Side-chain swaps in a nanobody against a DNA ligase BRCT domain

The surface this nanobody covered lay across two helices of the BRCT domain of DNA ligase from Lawsonia intracellularis. Leucines from both helices formed a nonpolar patch bordered by arginines and glutamates, and the footprint extended onto loops at both ends of the domain. The structures were computed, and each statement about binding reflects a prediction for the modelled interface, with nothing measured.

Target sequence: TTKGFFTGKKLLFTGTLERPRAEMKRLAEEAGAIVMTGISHKLDYVIAGKNPGSKLNKAQELHISILDEPTFLQKLLIVL

Starting nanobody: EVQLVESGGGLVQPGGSLTLSCAASGSISNIFIIAWYRQAPGKKRELVAGIHSYDNTAYMDSVKGRFTISRDNAKNSVYLQMNSLRAEDTAVYYCAALIRVGGRHRYFEPYWGQGTLVTVSS

In silico complex, binder last:
């Protein structure tokens, strides 16, 4: 067995995504990630779509890593 | 267990095209991802492209715009169309299937094909 890139990672989706939010949440959860509902220092990544608003600003203040939707989908394929 | 058979490799000139095929059989209902990896001599195996739930696809930057992955569910097959091939694309290409293990999936079990050689000669 092995871990994927997002196994055990805490994620937040914000902004407008090309794919439906429910689909993105399910993909993340199937990869072993924990999808959070709010911004906090406990997040490992913020996945930002278009017009992400104040949650992106807060993530930057907290020095949380930010990925766009294409990069998130790419990293879903990575096994460690 | 899952069995994967790759085909379609060969010798091609720079700028040419090839289509790789990956046929999956066996216990395929729990596959989370089918992906193509490649390994050039002296290099680590690297991800090329993959297809996951809801037919979401993704590509490494070095192949984006040149390679296209697709799926034929009736044949349980995944294809990699490789266009505008370059010398640096020369590698053994492997198909891999990642199976989710356990209830809440924190781990994956990988199954690998035996590989198909692509040579881009210059």
């Amino acid at each position: 067995t092995t871990k994927g890139f997002f196994t055990g990672k805490k994620l937040l989706f914000t902004g407008t995504l090309e794919r439906p939010r429910a689909e993105m949440k399910r993909l993340a959860e199937e990869a072993g990630a924990i999808v959070m509902t709010g911004i906090s220092h406990k997040l490992d990544y913020v996945i930002a779509g278009k017009n992400p608003g104040s949650k992106l600003n807060k993530a930057q203040e907290l020095h949380i890593s930010i990925l766009d939707e294409p990069t998130f989908l790419q990293k879903l394929l990575i096994v460690l | 267990e899952v069995q994967l058979v790759e085909s379609g490799g060969g010798l091609v000139q720079p700028g040419g095209s090839l289509t790789l095929s990956c046929a999956a059989s066996g216990s395929i209902s729990n596959i989370f991802i089918i992906a193509w990896y490649r390994q050039a001599p002296g290099k680590k195996r690297e991800l090329v492209a993959g297809i996951h739930s809801y037919d979401n696809t993704a590509y490494m930057d070095s192949v984006k715009g040149r390679f296209t992955i697709s799926r034929d569910n009736a044949k349980n097959s995944v294809y990699l169309q490789m266009n505008s091939l370059r010398a640096e694309d020369t590698a053994v290409y492997y198909c891999a299937a990642l199976i989710r293990v356990g209830g809440r999936h924190r781990y994956f079990e990988p199954y690998w094909g035996q590989g198909t050689l692509v040579t881009v000669s210059s």

Numbering runs sequentially along each chain and follows no antibody scheme. At the start, the binder's I33, L47, H52 and A58 gathered around target L77, while Y54 and N56 in CDR2 lay against the helix carrying target E23 and L27. CDR3 reached both ends of the target, with binder F108 hydrogen bonded backbone to backbone with target T2, and binder L98 against target V79. Each variant was made from the best design so far, called the working design here, and compared with it.

R100A, in CDR3, left predicted binding essentially unchanged. The arginine had only grazed target E30, and the alanine made no lasting contact. An arginine near a glutamate can look important, but this loose pairing apparently contributed little. The starting sequence remained the working design.

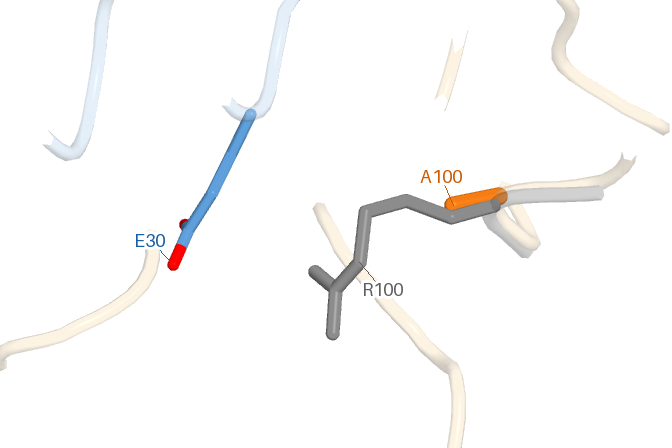
R100A beside target E30, with the old side chain in gray, the new one in orange and target residues in blue. The close-ups each come from a single predicted structure, whose polar contacts are dashed; the discussion ignores those that don't recur across predictions.

R106G, also in CDR3, improved predicted binding. The arginine had rested against target T7 while its backbone hydrogen bonded to the same residue. Glycine gave up the packing but kept the bond, and its neighbours gained contacts: binder H105 with target E29 and E30, and binder Y107 with T7. Removing a bulky side chain and freeing the backbone may have let the loop settle closer to the surface. The swap was carried forward.

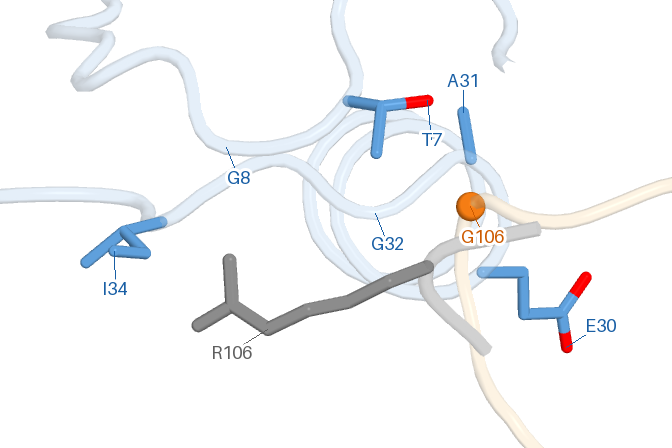
R106G with target T7, G8, E30, A31, G32 and I34.

Y54F, in CDR2, made no real difference to the modelled interaction. In the working design, the tyrosine lay against target R26 and made a backbone hydrogen bond to target R19. Phenylalanine preserved both and also touched target E23. The two side chains differ only by a hydroxyl, which seemed dispensable here. Tyrosine stayed.

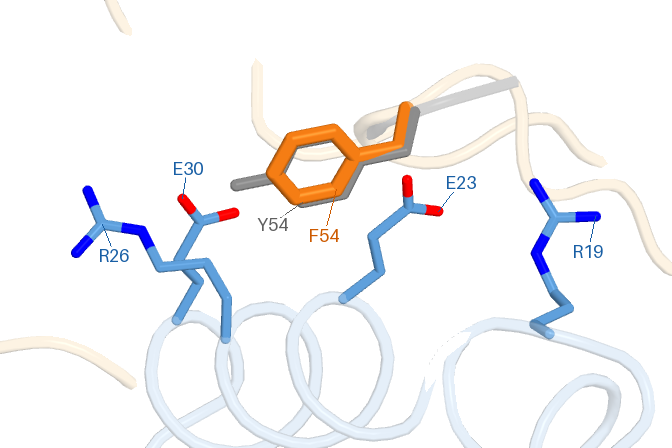
Y54F among target R19, E23, R26 and E30.

With S53M, next door in CDR2, predicted binding held level. Serine had been only just within reach of target E30, and the longer methionine made fuller contact with it. Meanwhile binder H105 lost its contact with target E29, so one small gain at the polar rim may have offset one small loss. The swap was not kept.

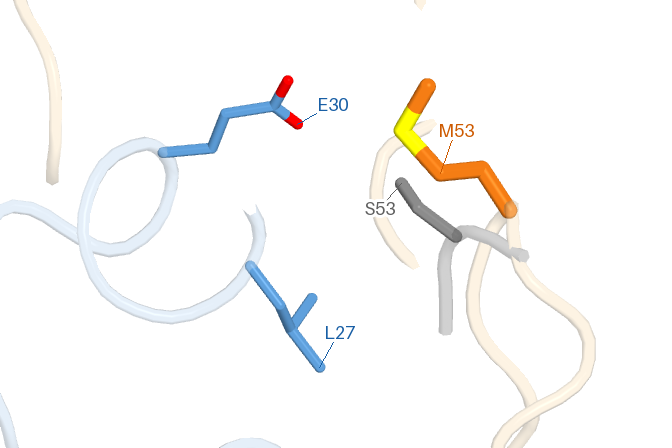
S53M near target L27 and E30.

A58K, in CDR2, brought a large predicted loss. Alanine had nestled against target L73, Q74 and L77, and with lysine the nanobody could not be placed on the target with any confidence. That left no reliable new contacts to interpret. A likely explanation is that a space suited to a methyl group could not take a long side chain, especially one bringing a charge next to leucines. Alanine was retained.

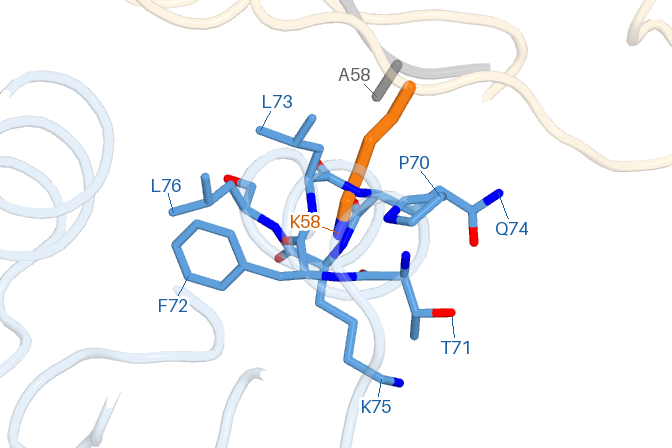
A58K laid onto the earlier design's pose, with target residues P70 through L76.

Y107G, in CDR3, made the modelled interaction much weaker. The tyrosine had lain against target K3 and T7, whereas glycine held no consistent contact. The effects spread to CDR2, where binder H52 lost target L27 and binder A58 lost target L73 and Q74. New contacts appeared, including a salt bridge from binder E109 to target K3 and packing of binder A96 against target V79, but they did not compensate. The ring probably helped set the orientation of the whole nanobody, and the working design kept it.

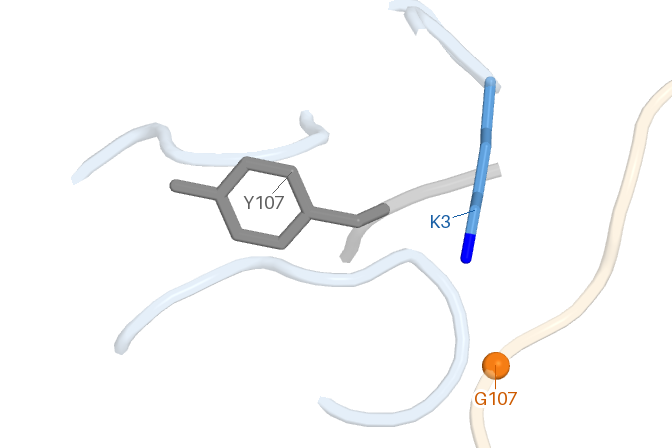
Y107G and target K3, with the old binder laid onto the new pose.

H52F, in CDR2, produced a large predicted gain. Histidine had sat among target L27, L76 and L77, and phenylalanine kept those neighbours while also reaching target L73. Leucine side chains offer no hydrogen bonding partners for histidine's ring nitrogens, so a slightly larger, wholly nonpolar ring plausibly filled the site better and cost less to bury. Binder F108 lost its contact with target G4 along the way. F52 joined G106 in the working design.

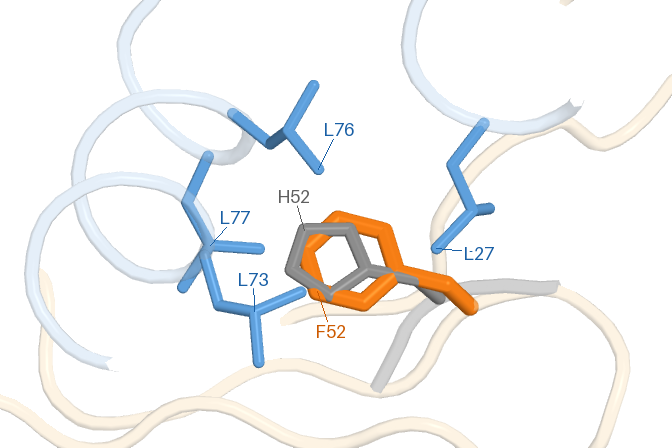
H52F with target L27, L73, L76 and L77.

E109D, in CDR3, was expected neither to help nor to hurt. Glutamate had no persistent partner, while the shorter aspartate touched target T1 and hydrogen bonded to its backbone. Chain ends tend to be mobile and well hydrated, which may explain why a new bond there added so little. Glutamate remained.

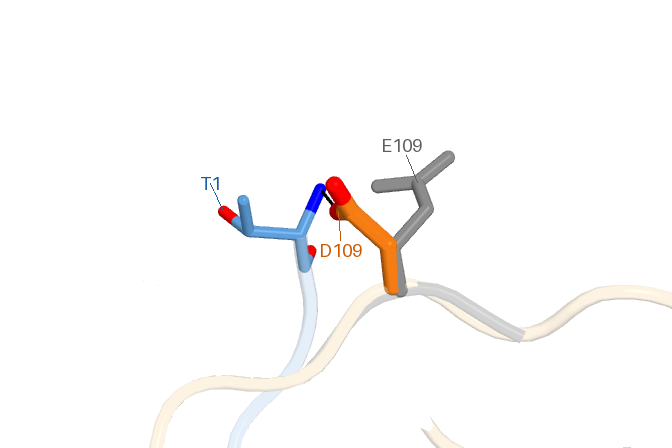
E109D beside target T1.

After R100K in CDR3, predicted binding was about the same. Lysine formed a salt bridge with target E30, which arginine had merely brushed. Exposed charge pairs often recover little more than the cost of displacing water. Together with the alanine result, this suggested that the interface did not depend on a charge at this position, and arginine was left in place.

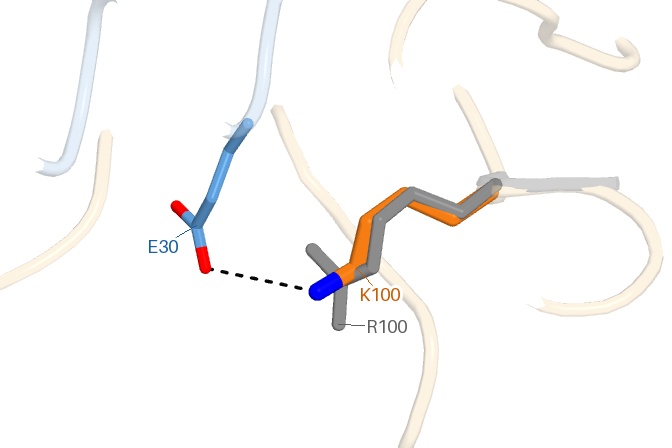
R100K beside target E30.

H105Y, in CDR3, gave neither a predicted gain nor a loss. Histidine had leaned on target E29 and E30 and hydrogen bonded to the backbone of E29. Tyrosine kept the packing without the bond, so either that bond was worth little or the larger ring made up for it. The swap was set aside.

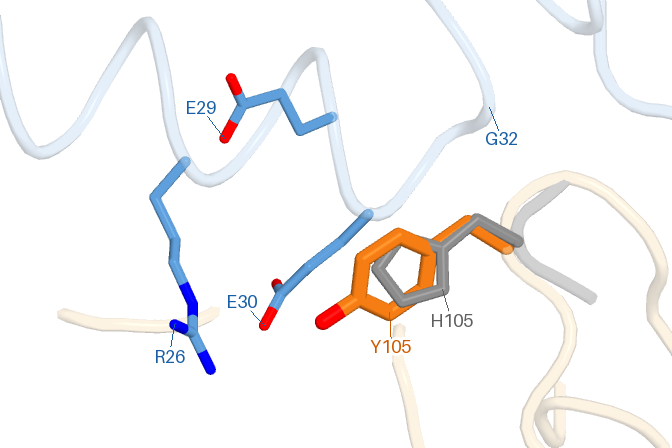
H105Y with target R26, E29, E30 and G32.

V101N, also in CDR3, left the modelled interaction about as strong as before. Valine and asparagine both rested against target T1. Tolerance of a branched hydrocarbon and a polar amide alike suggested a peripheral contact with little need for particular chemistry. The working design kept valine.

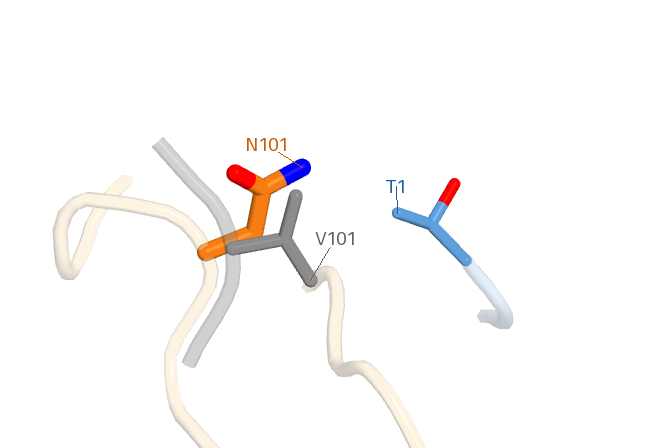
V101N next to target T1.

F52P, in CDR2, sharply reduced predicted binding. Proline still touched target L73, L76 and L77 but no longer reached target L27. Nearby, binder Y54 lost its backbone bond to target R19, binder N56 came away from L27, and binder A58 from L77. Gains elsewhere, such as binder I33 against L76 and binder S53 against L27, did not make up the difference. Proline is short and constrains the backbone, so it probably both underfilled the patch and distorted the loop. Phenylalanine stayed.

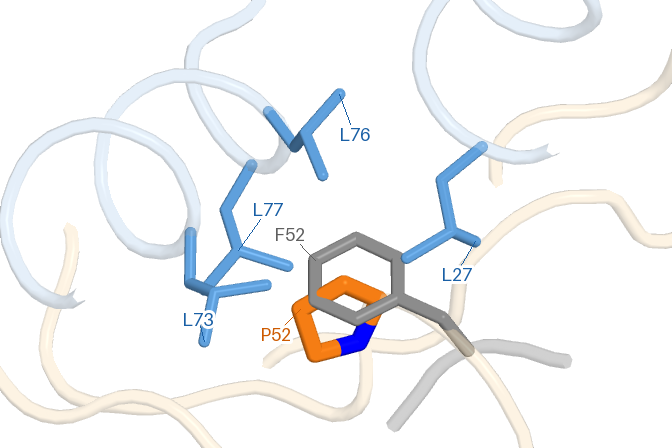
F52P among target L27, L73, L76 and L77.

H105G, in CDR3, did not appreciably move predicted binding. The histidine's packing against target E29 and E30 disappeared along with its hydrogen bond, leaving glycine in only faint contact with target T7 and G32. Since the entire side chain could go, its contacts appeared to carry little of the interface. The swap was not adopted.

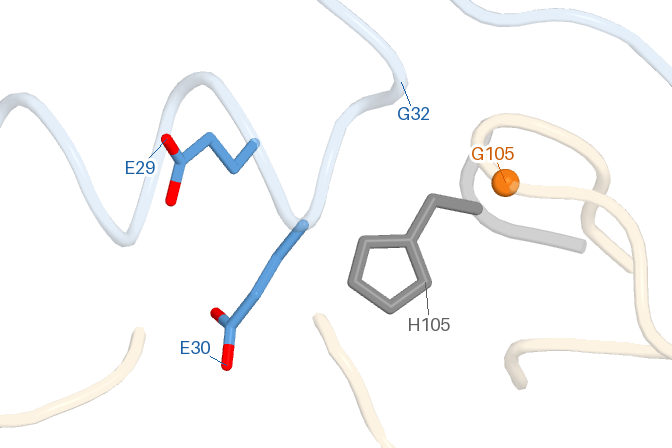
H105G with target E29, E30 and G32.

L98D, near the start of CDR3, was expected to hurt binding. Leucine had made a nonpolar contact with target V79, which aspartate scarcely reached. In CDR2, binder Y54 and N56 also lost their hold on target R19, although binder F108 gained a backbone bond to target T2. A short, charged side chain is a poor partner for valine, and losing that support may have shifted the nanobody. Leucine was retained.

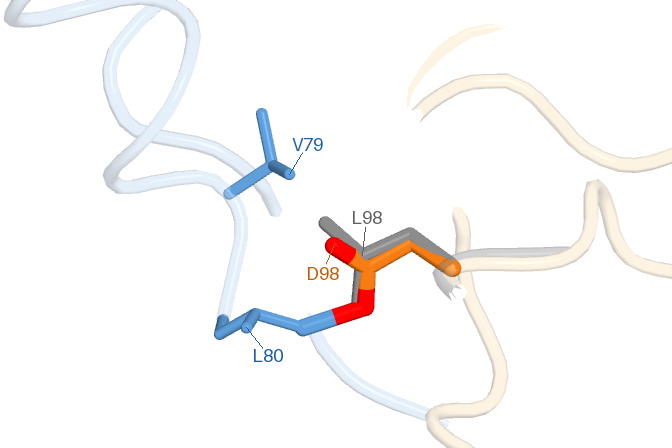
L98D near target V79 and L80.

With N56I, in CDR2, the modelled interaction got stronger. Asparagine had touched target R19 and L27 and hydrogen bonded to R19. Isoleucine gave up the bond, kept both packing contacts and extended to target L73, which binder F52 no longer touched. The position lay at the edge of the leucine patch, where extra nonpolar coverage was apparently worth more than the polar bond. I56 was carried forward with F52 and G106.

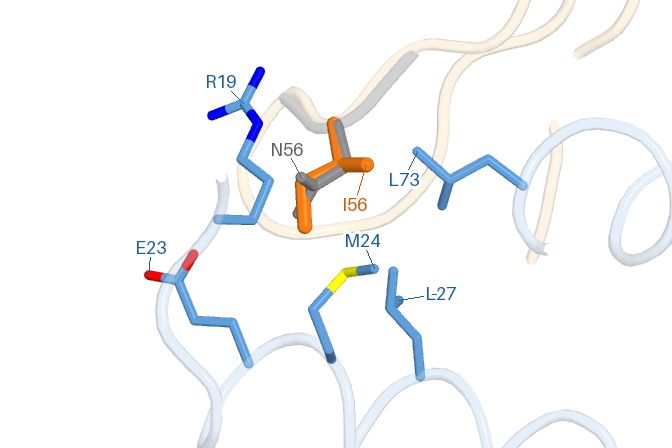
N56I with target R19, E23, M24, L27 and L73.

H105G, repeated in CDR3 on this new background, left predicted binding unchanged. Glycine traded the histidine's packing against target E29 and E30 for glancing contacts with target T7, E30 and G32. Binder G106 also lost its bond to the backbone of E30 at no evident cost, which again suggested a forgiving stretch of the rim. Histidine remained.

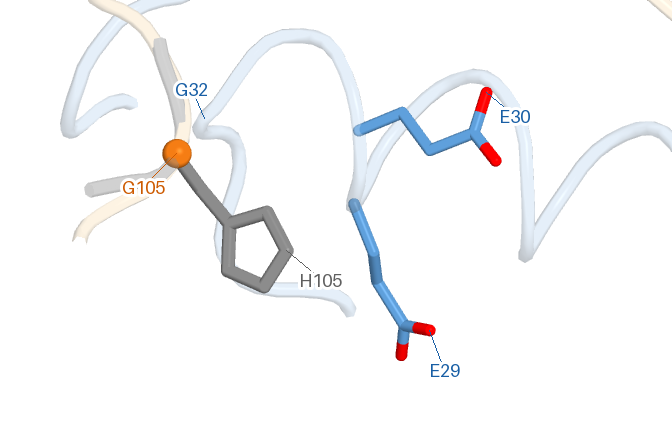
H105G near target E29, E30 and G32.

S53T, in CDR2, had no clear effect on the modelled interaction. Threonine, like serine, only skimmed target L27 and E30. Its extra methyl group seemed to find nothing useful to fill, despite sitting next to binder F52, and serine was kept.

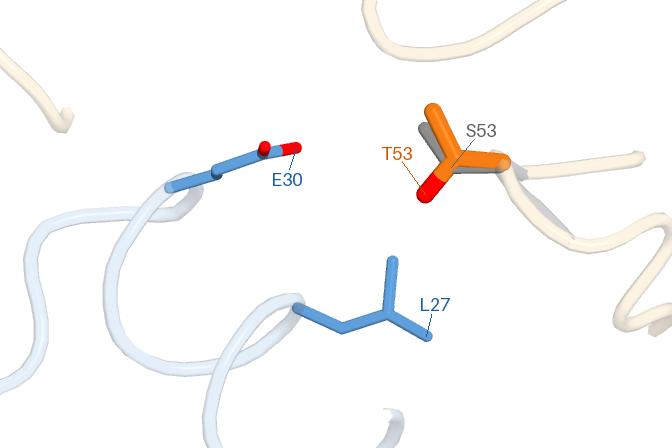
S53T beside target L27 and E30.

E109D, tried in CDR3 with I56 now present, came out level in predicted binding. Where glutamate had made no stable contact, aspartate hydrogen bonded to both the backbone and side chain of target T1. Binder Y107 came into contact with T1 as binder V101 left it. As before, rearranging contacts around the chain end appeared to matter little, and the swap was dropped.

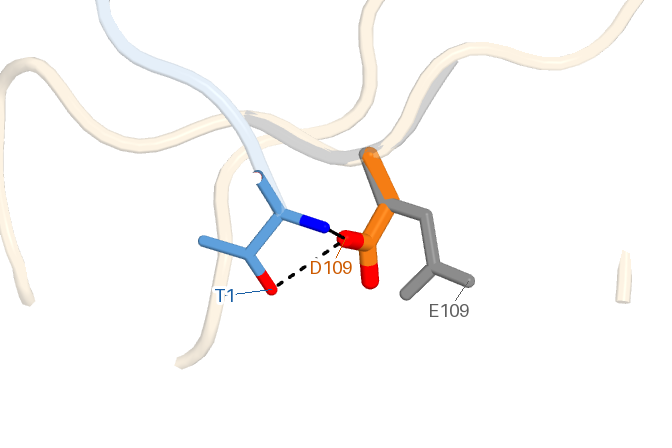
E109D next to target T1.

F52L, in CDR2, reduced predicted binding. Leucine held on to target L76 and L77 but lost target L27 on the other helix. Being nonpolar was evidently not enough, since both leucine and proline fell short of L27, while histidine reached it with a more polar ring. Phenylalanine seemed to offer both the reach and the chemistry, and it stayed.

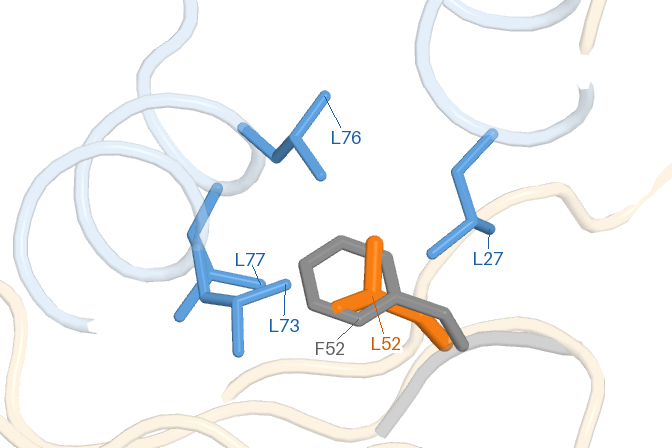
F52L with target L27, L73, L76 and L77.

The best design overall carried H52F/N56I/R106G. Its predicted binding was much improved over the start, and its interface was modelled with confidence.

Final nanobody: EVQLVESGGGLVQPGGSLTLSCAASGSISNIFIIAWYRQAPGKKRELVAGIFSYDITAYMDSVKGRFTISRDNAKNSVYLQMNSLRAEDTAVYYCAALIRVGGRHGYFEPYWGQGTLVTVSS

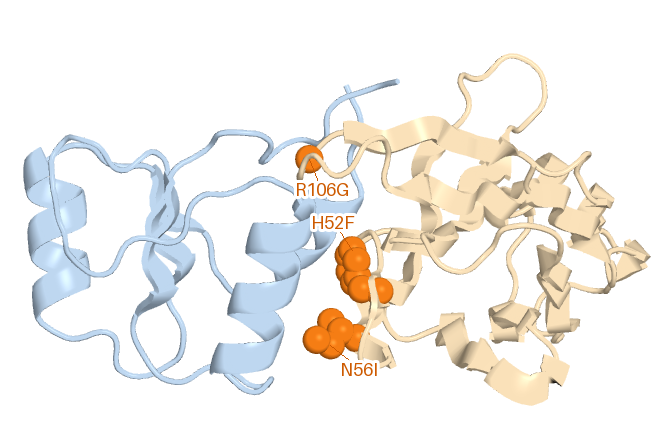
The whole final complex, with the target in pale blue, the binder in pale orange and the side chains that differ from the start as orange spheres.

For this target, the predictions favored above all a close nonpolar fit between CDR2 and the patch formed by target L27, L73, L76 and L77. That meant phenylalanine at binder position 52 to span the two helices, isoleucine at 56 to cover the edge, and a small residue such as alanine at 58. In CDR3 they favored leucine at 98 against target V79, tyrosine at 107 against target K3 and T7, and glycine at 106, where the backbone supplied the hydrogen bonds.

The changes to avoid in the binder were a long charged side chain at 58, an acid at 98, a shorter or more polar side chain at 52, and removal of the ring at 107. Binder positions 53, 100, 101, 105 and 109 tolerated the swaps tried, as did 54 with its ring intact. Extra hydrogen bonds or salt bridges to target T1 and E30 brought no predicted gain, so the models favored covering the leucines and keeping the CDR3 supports over adding polar contacts at the rim.